# Nanobody substitutions against phosphoheptose isomerase

The target is phosphoheptose isomerase from Gemmatimonadota.

Target sequence: MEALETHARWVSETLVSGGRLFFCGNGGSAADAQHLAAEYVVRFERNRRGLSAMALTTDAAVLTAVGNDFGYEQIFARQIEALSSKGDLLILLSTSGLSPNLVAAAQQARTLHVRTIALLGRGGGILRDEVDLPIVVPTDSIARAQEVHLLIGHAVCDLVDTALGEA

Starting nanobody, numbered sequentially along the chain: EVQLLESGGGEVQPGGSLRLSCAASGFTFRKHVMHWYRQAPGKQREWVSTIFVAGWTYYASSVKGRFTISRDNAKNTLYLQMSSLRAEDTAVYYCAKARNGNRLDDSNLYWGQGTLVTVKP

A model of the two together, with the target as the first chain:
């Protein structure tokens, strides 16, 4: 509960300061990243102004070029380098907490003063210690972790909508 | 019509305190994020503080620990309690509300006329 509120507060601070939310993950968590970014850009449950968010998992030209030219471990870090600004927020989704491309993205964000939140599974892996706010769902089940990650993501959308009000 | 009216400015010695008020009308105050901004002579307007609908507060690093933003939803009033004032705090202070969203760009904000705070050397 405290971590959920902190997640929502950091999102709200980022958005009112003119910052952008970035989401990334692999496999099913890449789809979750796209899902959650859309909840901000389009709307969650009520109409309101679009909020600045994007998933780093959708541009096939970027993903394939970075993978081919610099290595697959760089596919998210390169986008953080090119697209983010100090004060933005990176949300990483990882059921293992061990994916090299997510670790690289978290490290890149740190050098650029972009805060990091990770939704994790199992014991949180390496990412637990690499990010500013780890939220660990203690399950070995990939499917259950992803279900809970979306639950958390939607709850945060609800809290953020409330915090930002009707403007 | 959205209306914001700041008051409480004046002259104060370094280290002193002032409390600014902003009377709001023309919208449902309790449902909106509110901000304070300031503009020193010859400078661009800068963000000072924000209070969210949930009650969370957020401050520019230059004022954190010295200024406190608050609201009274029953009175449709926004406050800024300023303490430990310094010469660099001299500015016209504005309360602000987003016009069509929650972004902080100048073209998307309603502003009051401001209240002058002068911290004497």

All structures and binding effects here are computed predictions, and none has been measured.

## Trial 1

Problem: The template, meaning the best design so far, is at first the starting nanobody. Its His32, in CDR1, rests against target Glu166. Is H32Y a help, a hindrance, or neither for predicted binding?

Solution: A large hindrance. The variant cannot be placed reliably on the target, so its contacts are unknown. Tyrosine may be too bulky here.

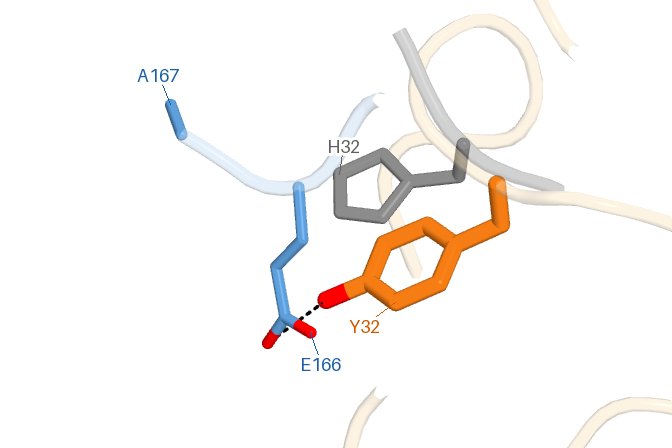
H32Y near target Glu166 and Ala167, with the old side chain in gray, the new one in orange and target residues in blue. Each close-up shows one of several predicted models, with close polar atoms joined by dashes; a bond that most other predictions lack is treated as absent in the text.

## Trial 2

Problem: Binder Arg103, in CDR3, only grazes target Gly18 and Ser52. Would the R103T variant be a stronger or a weaker candidate?

Solution: Much weaker, the prediction suggests. No dependable binding arrangement emerges, and the arginine's faint contacts do not explain so large a loss.

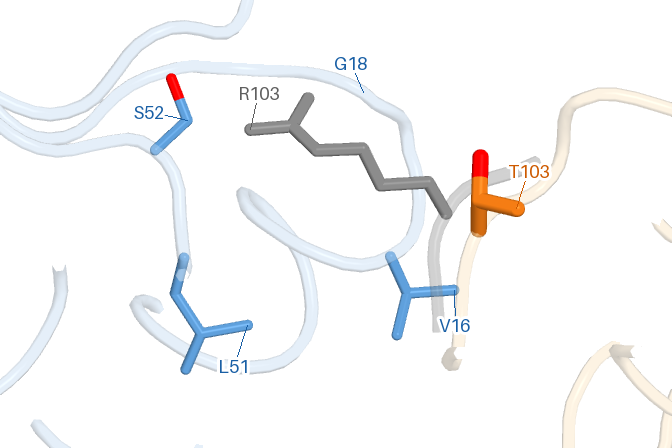
R103T with target Val16, Gly18, Leu51 and Ser52.

## Trial 3

Problem: In CDR2, binder Trp56 lies against target Glu5, Ala8, Arg9, Ser12 and Ala163, and hydrogen-bonds to Glu5. Does W56K strengthen binding?

Solution: No, predicted binding stays about the same, and the template is kept. The nanobody docks differently, with Lys56 hydrogen-bonded to target Gln107, so the tie does not show that lysine can do the tryptophan's job.

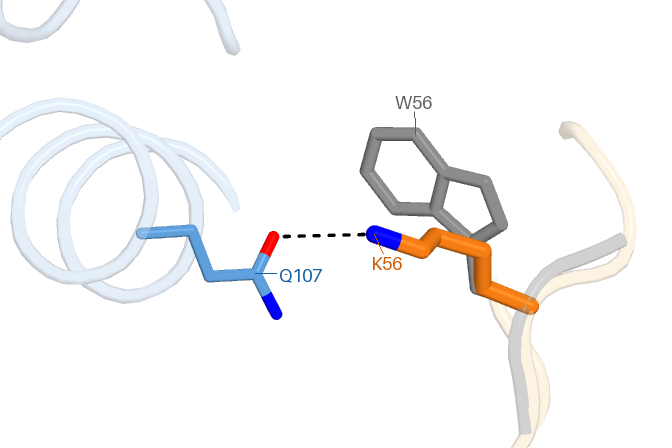
W56K with target Gln107, the old binder overlaid on the new pose.

## Trial 4

Problem: Binder Phe52, in CDR2, touches the target's helices at Ser12, Glu13, Val16, Ala163 and Leu164. Does the F52M variant bind more tightly than the template?

Solution: No, it is predicted to bind less tightly, and its position on the target is uncertain. Flexible methionine may support this interface less well than a rigid ring.

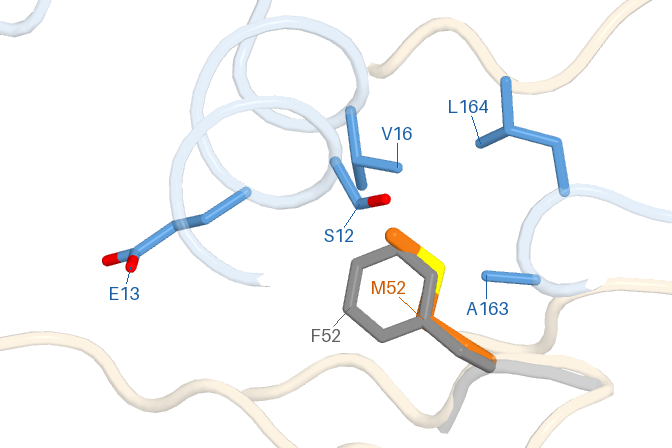
F52M with target Ser12, Glu13, Val16, Ala163 and Leu164.

## Trial 5

Problem: F52L replaces the same ring, which reaches from target Ser12 to Leu164, with a branched side chain. What is your verdict: help, hindrance, or neither?

Solution: A predicted hindrance, again without a trustworthy placement. Leucine and methionine are both hydrophobic, so this template seems to depend on the ring's size or shape.

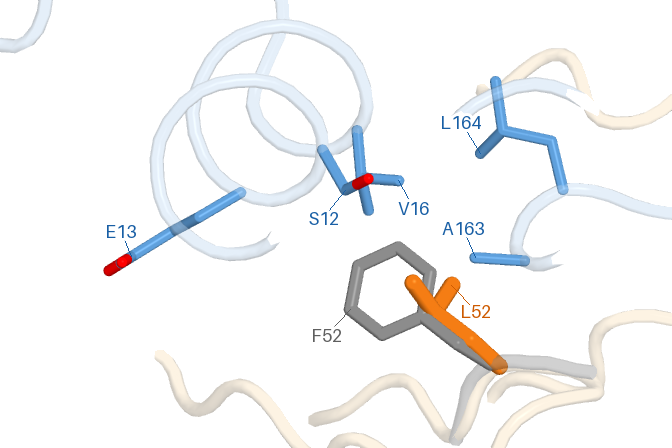
F52L among target Ser12, Glu13, Val16, Ala163 and Leu164.

## Trial 6

Problem: Binder Val53, in CDR2, sits against target Ala163 and Gly165, and its backbone hydrogen-bonds to that of Ala163. Would V53S make a stronger or a weaker candidate?

Solution: Far weaker, by prediction, and no convincing complex forms. Serine has the same backbone groups, so valine's nonpolar, branched side chain may be what holds them in position.

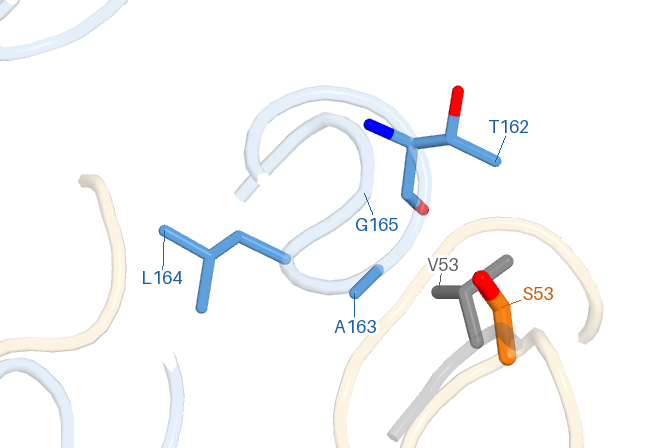
V53S overlaid on the earlier design's pose, with target Thr162, Ala163, Leu164 and Gly165.

## Trial 7

Problem: Binder Leu104, in CDR3, leans on target Val16 and Ser17. Does L104R strengthen binding?

Solution: Yes, it strengthens predicted binding, and L104R joins the template. Arg104 keeps both contacts and hydrogen-bonds to target Ser17, while its backbone and side chain each bond to the backbone of Val16. Arginine probably suits this helix end because its long stem can pack while its tip reaches exposed oxygen atoms.

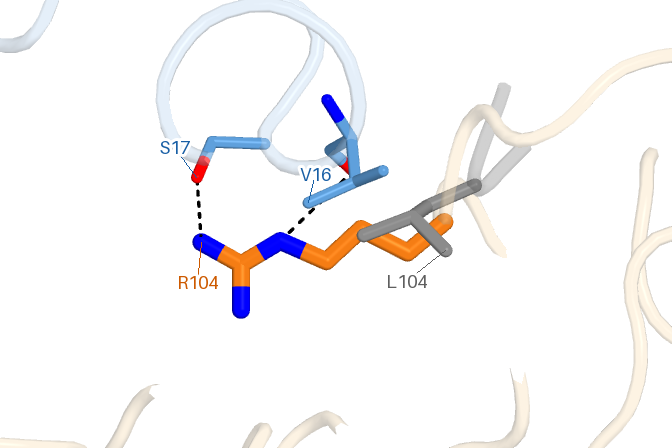
L104R beside target Val16 and Ser17.

## Trial 8

Problem: In the template carrying Arg104, binder Phe52 still touches target Ser12, Glu13, Val16, Ala163 and Leu164. Does the F52L variant bind more tightly than this template?

Solution: No, about as tightly in the prediction, so Phe52 stays. Leu52 reaches only target Ala163 and Leu164. Binder Tyr58 gains a hydrogen bond to the backbone of target Arg9, while binder Asn102 and Arg104 lose theirs to the target's Leu164 backbone and Ser17, respectively. Set beside trial 5, this suggests that Arg104 makes the ring less necessary.

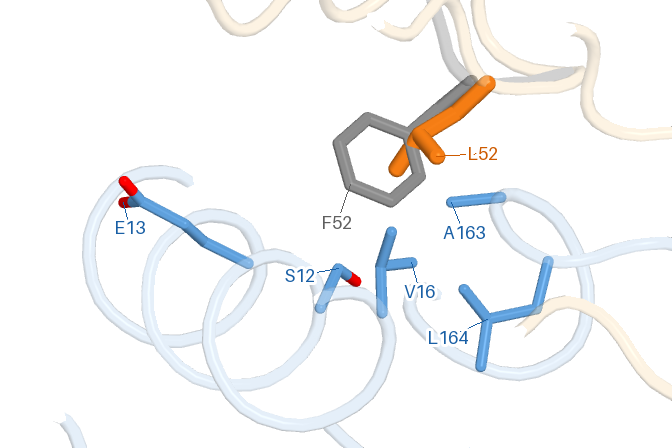
F52L with target Ser12, Glu13, Val16, Ala163 and Leu164.

## Trial 9

Problem: Binder Asn102, in CDR3, touches target Leu164 and hydrogen-bonds to its backbone. Would you call N102F a help, a hindrance, or neither?

Solution: A help to predicted binding, and N102F is carried forward. Phe102 nestles among target Leu15, Val16, Arg49, Leu51 and Leu164. Covering this largely hydrophobic patch probably outweighs the lost hydrogen bond. Nearby, binder Tyr58 gains contact with target Val16 as binder Arg104 stops packing against it, and binder Arg103 leaves target Arg49.

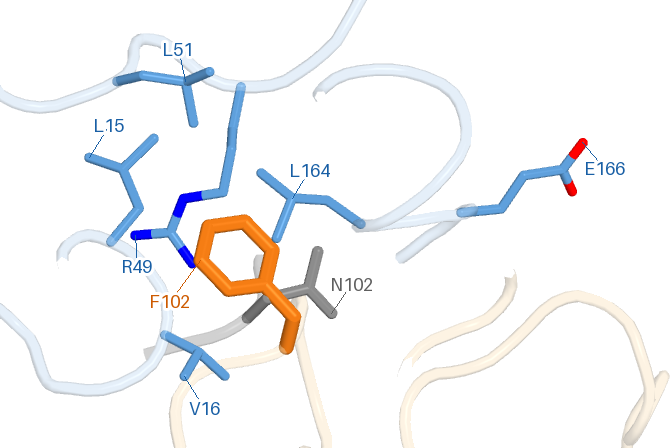
N102F with target Leu15, Val16, Arg49, Leu51, Leu164 and Glu166.

## Trial 10

Problem: In CDR3, binder Gly101 just brushes target Arg49, Glu166 and Ala167, while Phe102 covers the patch around target Leu15 and Leu51. Would G101K together with F102M give a stronger or a weaker candidate?

Solution: A much weaker one, as computed. Both new residues merely skim target Arg49. Binder Tyr58 loses contact with target Val16, binder Arg103 with target Gly18, and binder Arg104 loses its backbone bond to Val16. Removing either the ring or glycine's flexibility could unsettle the loop, and this pair cannot separate the two.

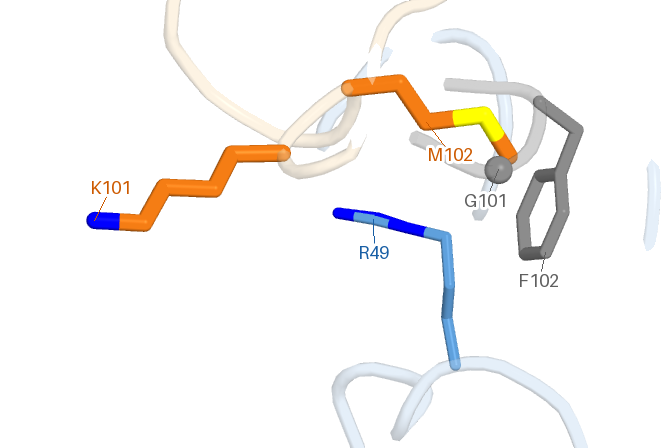
G101K and F102M with target Arg49, the old binder overlaid on the new pose.

## Trial 11

Problem: Binder Arg103 rests on target Gly18 in the current template. Does R103W strengthen binding?

Solution: No, predicted binding gets weaker. Trp103 meets target Val16 and Arg49, but binder Phe102 loses target Leu15 and binder Tyr58 loses target Val16. The large ring may gain its contacts by disturbing better-placed side chains.

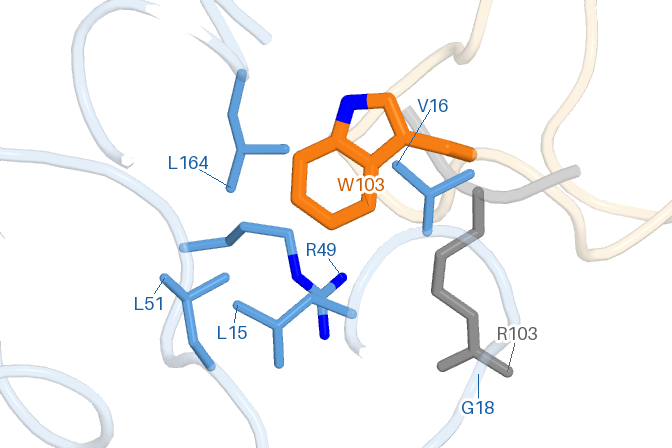
R103W with target Leu15, Val16, Gly18, Arg49, Leu51 and Leu164.

## Trial 12

Problem: Binder Arg104 shares a backbone hydrogen bond with target Val16, and both touches and hydrogen-bonds to target Ser17. Does the R104Y variant bind more tightly than the template?

Solution: No, less tightly, as modelled. Tyr104 keeps the backbone bond and lies against both target residues, but lacks the hydrogen bond to Ser17. As with leucine here, packing alone seems less useful than arginine's polar reach.

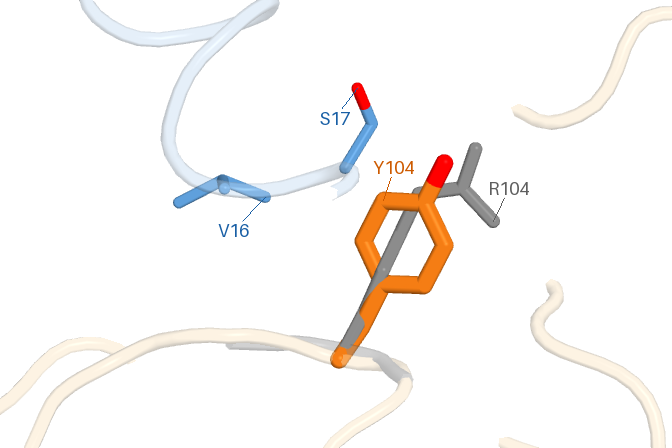
R104Y beside target Val16 and Ser17.

## Trial 13

Problem: Binder Phe52 spans target Ser12, Glu13, Val16, Ala163 and Leu164. Is F52Q a help, a hindrance, or neither?

Solution: A hindrance, the prediction says. Gln52 hydrogen-bonds to the side chain and backbone of target Ser12 and touches Val16 and Ala163. Binder Tyr58 trades its contact with target Val16 for a bond to the backbone of target Arg9. The new bonds may not repay the cost of taking a polar amide out of water.

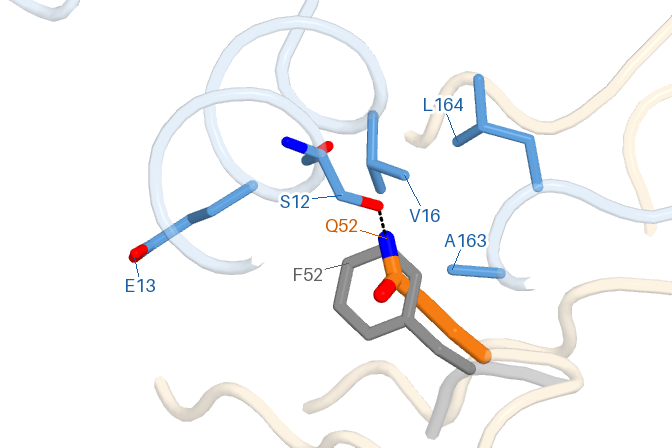
F52Q with target Ser12, Glu13, Val16, Ala163 and Leu164.

## Trial 14

Problem: Binder Tyr58, in CDR2, lies across target Glu13 and Val16. Would the Y58R variant be a stronger or a weaker candidate?

Solution: It is expected to be far weaker. Arg58 touches target Glu13 without forming a salt bridge and misses Val16, while binder Arg104 loses its hydrogen bond to target Ser17. An opposite charge near Glu13 apparently cannot replace a flat ring against this helix.

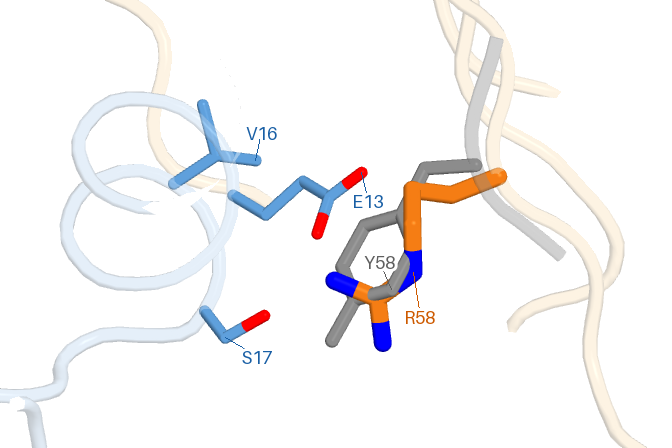
Y58R with target Glu13, Val16 and Ser17.

## Trial 15

Problem: Binder Tyr58 contacts target Glu13 and Val16, and binder Phe102 contacts target Leu15, Val16, Arg49, Leu51 and Leu164. Do Y58V and F102W together strengthen binding?

Solution: No, computed binding weakens. Val58 keeps only target Glu13, and Trp102 covers the old patch except for Leu15. Binder Arg104 regains packing on target Val16 but loses its hydrogen bond to Ser17. Valine may be too short or tryptophan too large, but neither is tested alone.

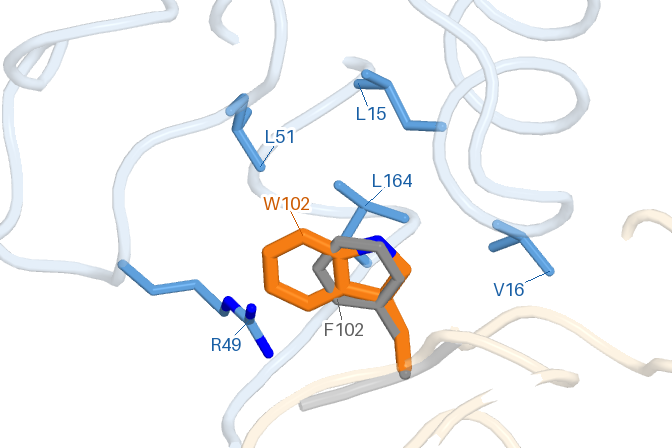
F102W with target Leu15, Val16, Arg49, Leu51 and Leu164.

## Trial 16

Problem: In CDR2, binder Phe52 meets target Ser12, Glu13, Val16, Ala163 and Leu164, and binder Ala54 also touches Ala163. Does a variant with F52L and A54N bind more tightly than the template?

Solution: Yes, it is predicted to bind more tightly, and both substitutions enter the template. Leu52 and Asn54 each rest on target Ala163. Binder Tyr58 gains a hydrogen bond to the backbone of target Arg9 but leaves Val16. Binder Val53 stops packing on Ala163, and binder Trp56 loses its hydrogen bond to target Glu5.

These contacts do not readily explain the gain. F52L alone brings no benefit in earlier templates, which hints at a role for Asn54, but neither substitution is isolated in this one.

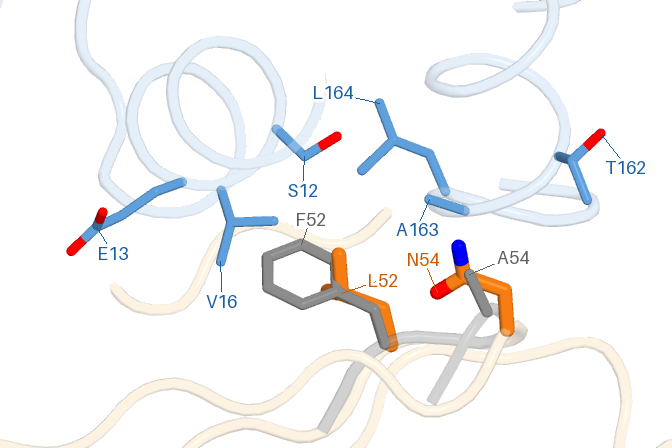
F52L and A54N with target Ser12, Glu13, Val16, Thr162, Ala163 and Leu164.

## Trial 17

Problem: Binder Trp56 covers target Glu5, Ala8, Arg9, Ser12 and Ala163. What is your verdict on W56H: a help, a hindrance, or neither?

Solution: A large predicted hindrance. His56 holds only target Arg9. Binder His32 picks up target Ala167, while binder Arg104 loses its hydrogen bond to target Ser17. The smaller ring probably cannot bridge the helices as tryptophan does in this docking arrangement.

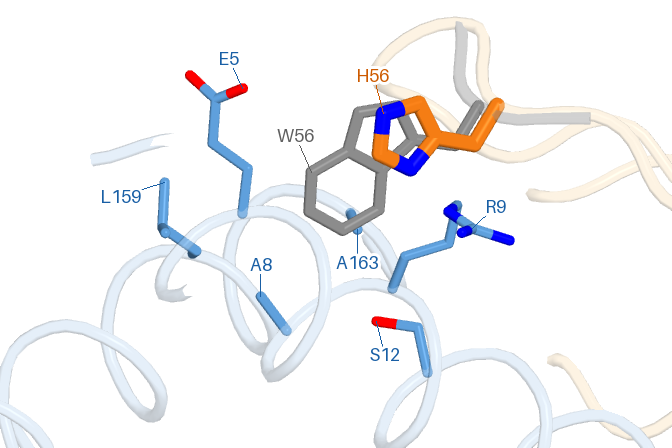
W56H with target Glu5, Ala8, Arg9, Ser12, Leu159 and Ala163.

## Trial 18

Problem: Binder Thr50, in CDR2, makes only glancing contact with target Val16. Would T50I give a stronger or a weaker candidate?

Solution: Weaker, according to the prediction, so Thr50 stays. Ile50 presses against target Val16, but binder Arg104 loses its hydrogen bond to target Ser17. The added bulk may disturb that neighbouring polar contact.

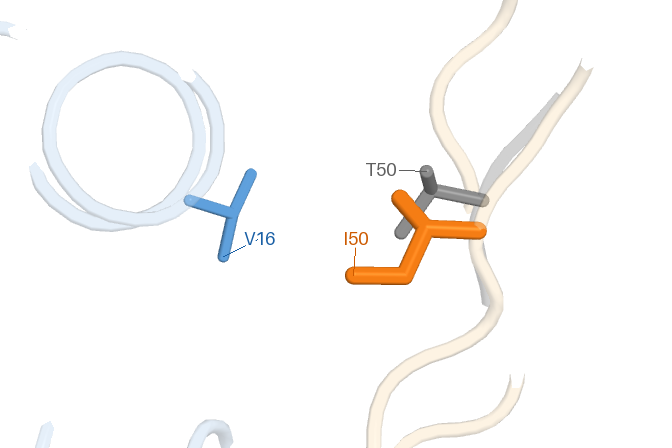
T50I beside target Val16.

## The best design and what the target wants

The best design is the template from trial 16, carrying F52L, A54N, N102F and L104R. It is predicted to bind far better than the start, and its interface is modelled with confidence.

Final sequence: EVQLLESGGGEVQPGGSLRLSCAASGFTFRKHVMHWYRQAPGKQREWVSTILVNGWTYYASSVKGRFTISRDNAKNTLYLQMSSLRAEDTAVYYCAKARNGFRRDDSNLYWGQGTLVTVKP

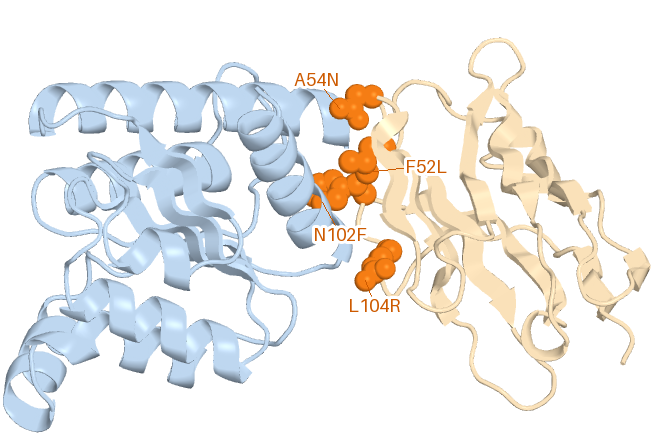
The whole final complex, with the target pale blue, the binder pale orange and side chains that differ from the start as orange spheres.

In the binder's CDR3, the predictions favor phenylalanine at 102 for the hydrophobic patch around target Leu15, Val16, Leu51 and Leu164. They favor arginine at 104, hydrogen-bonded to target Val16 and Ser17. Binder position 103 also does better with arginine than with threonine or tryptophan, despite its modest contacts.

In CDR2, they favor broad aromatic side chains, Trp56 and Tyr58, along the target helix running from Glu5 to Ser17. Binder Val53 supplies a backbone bond to target Ala163 and is best left nonpolar. Binder position 52 prefers a hydrophobic residue whose identity depends on context: phenylalanine at the start, leucine alongside Asn54 in the best design. Binder Lys31, Val33 and Asn100 meet target Glu166, Leu164 and Arg49, respectively, but alternatives there are untested.

The predictions argue against extra bulk at binder positions 32 and 50, serine at 53, glutamine at 52, histidine at 56 and arginine at 58. They also favor judging a substitution by its effect on the whole interface, since several weaker variants gain a contact while their neighbours lose others.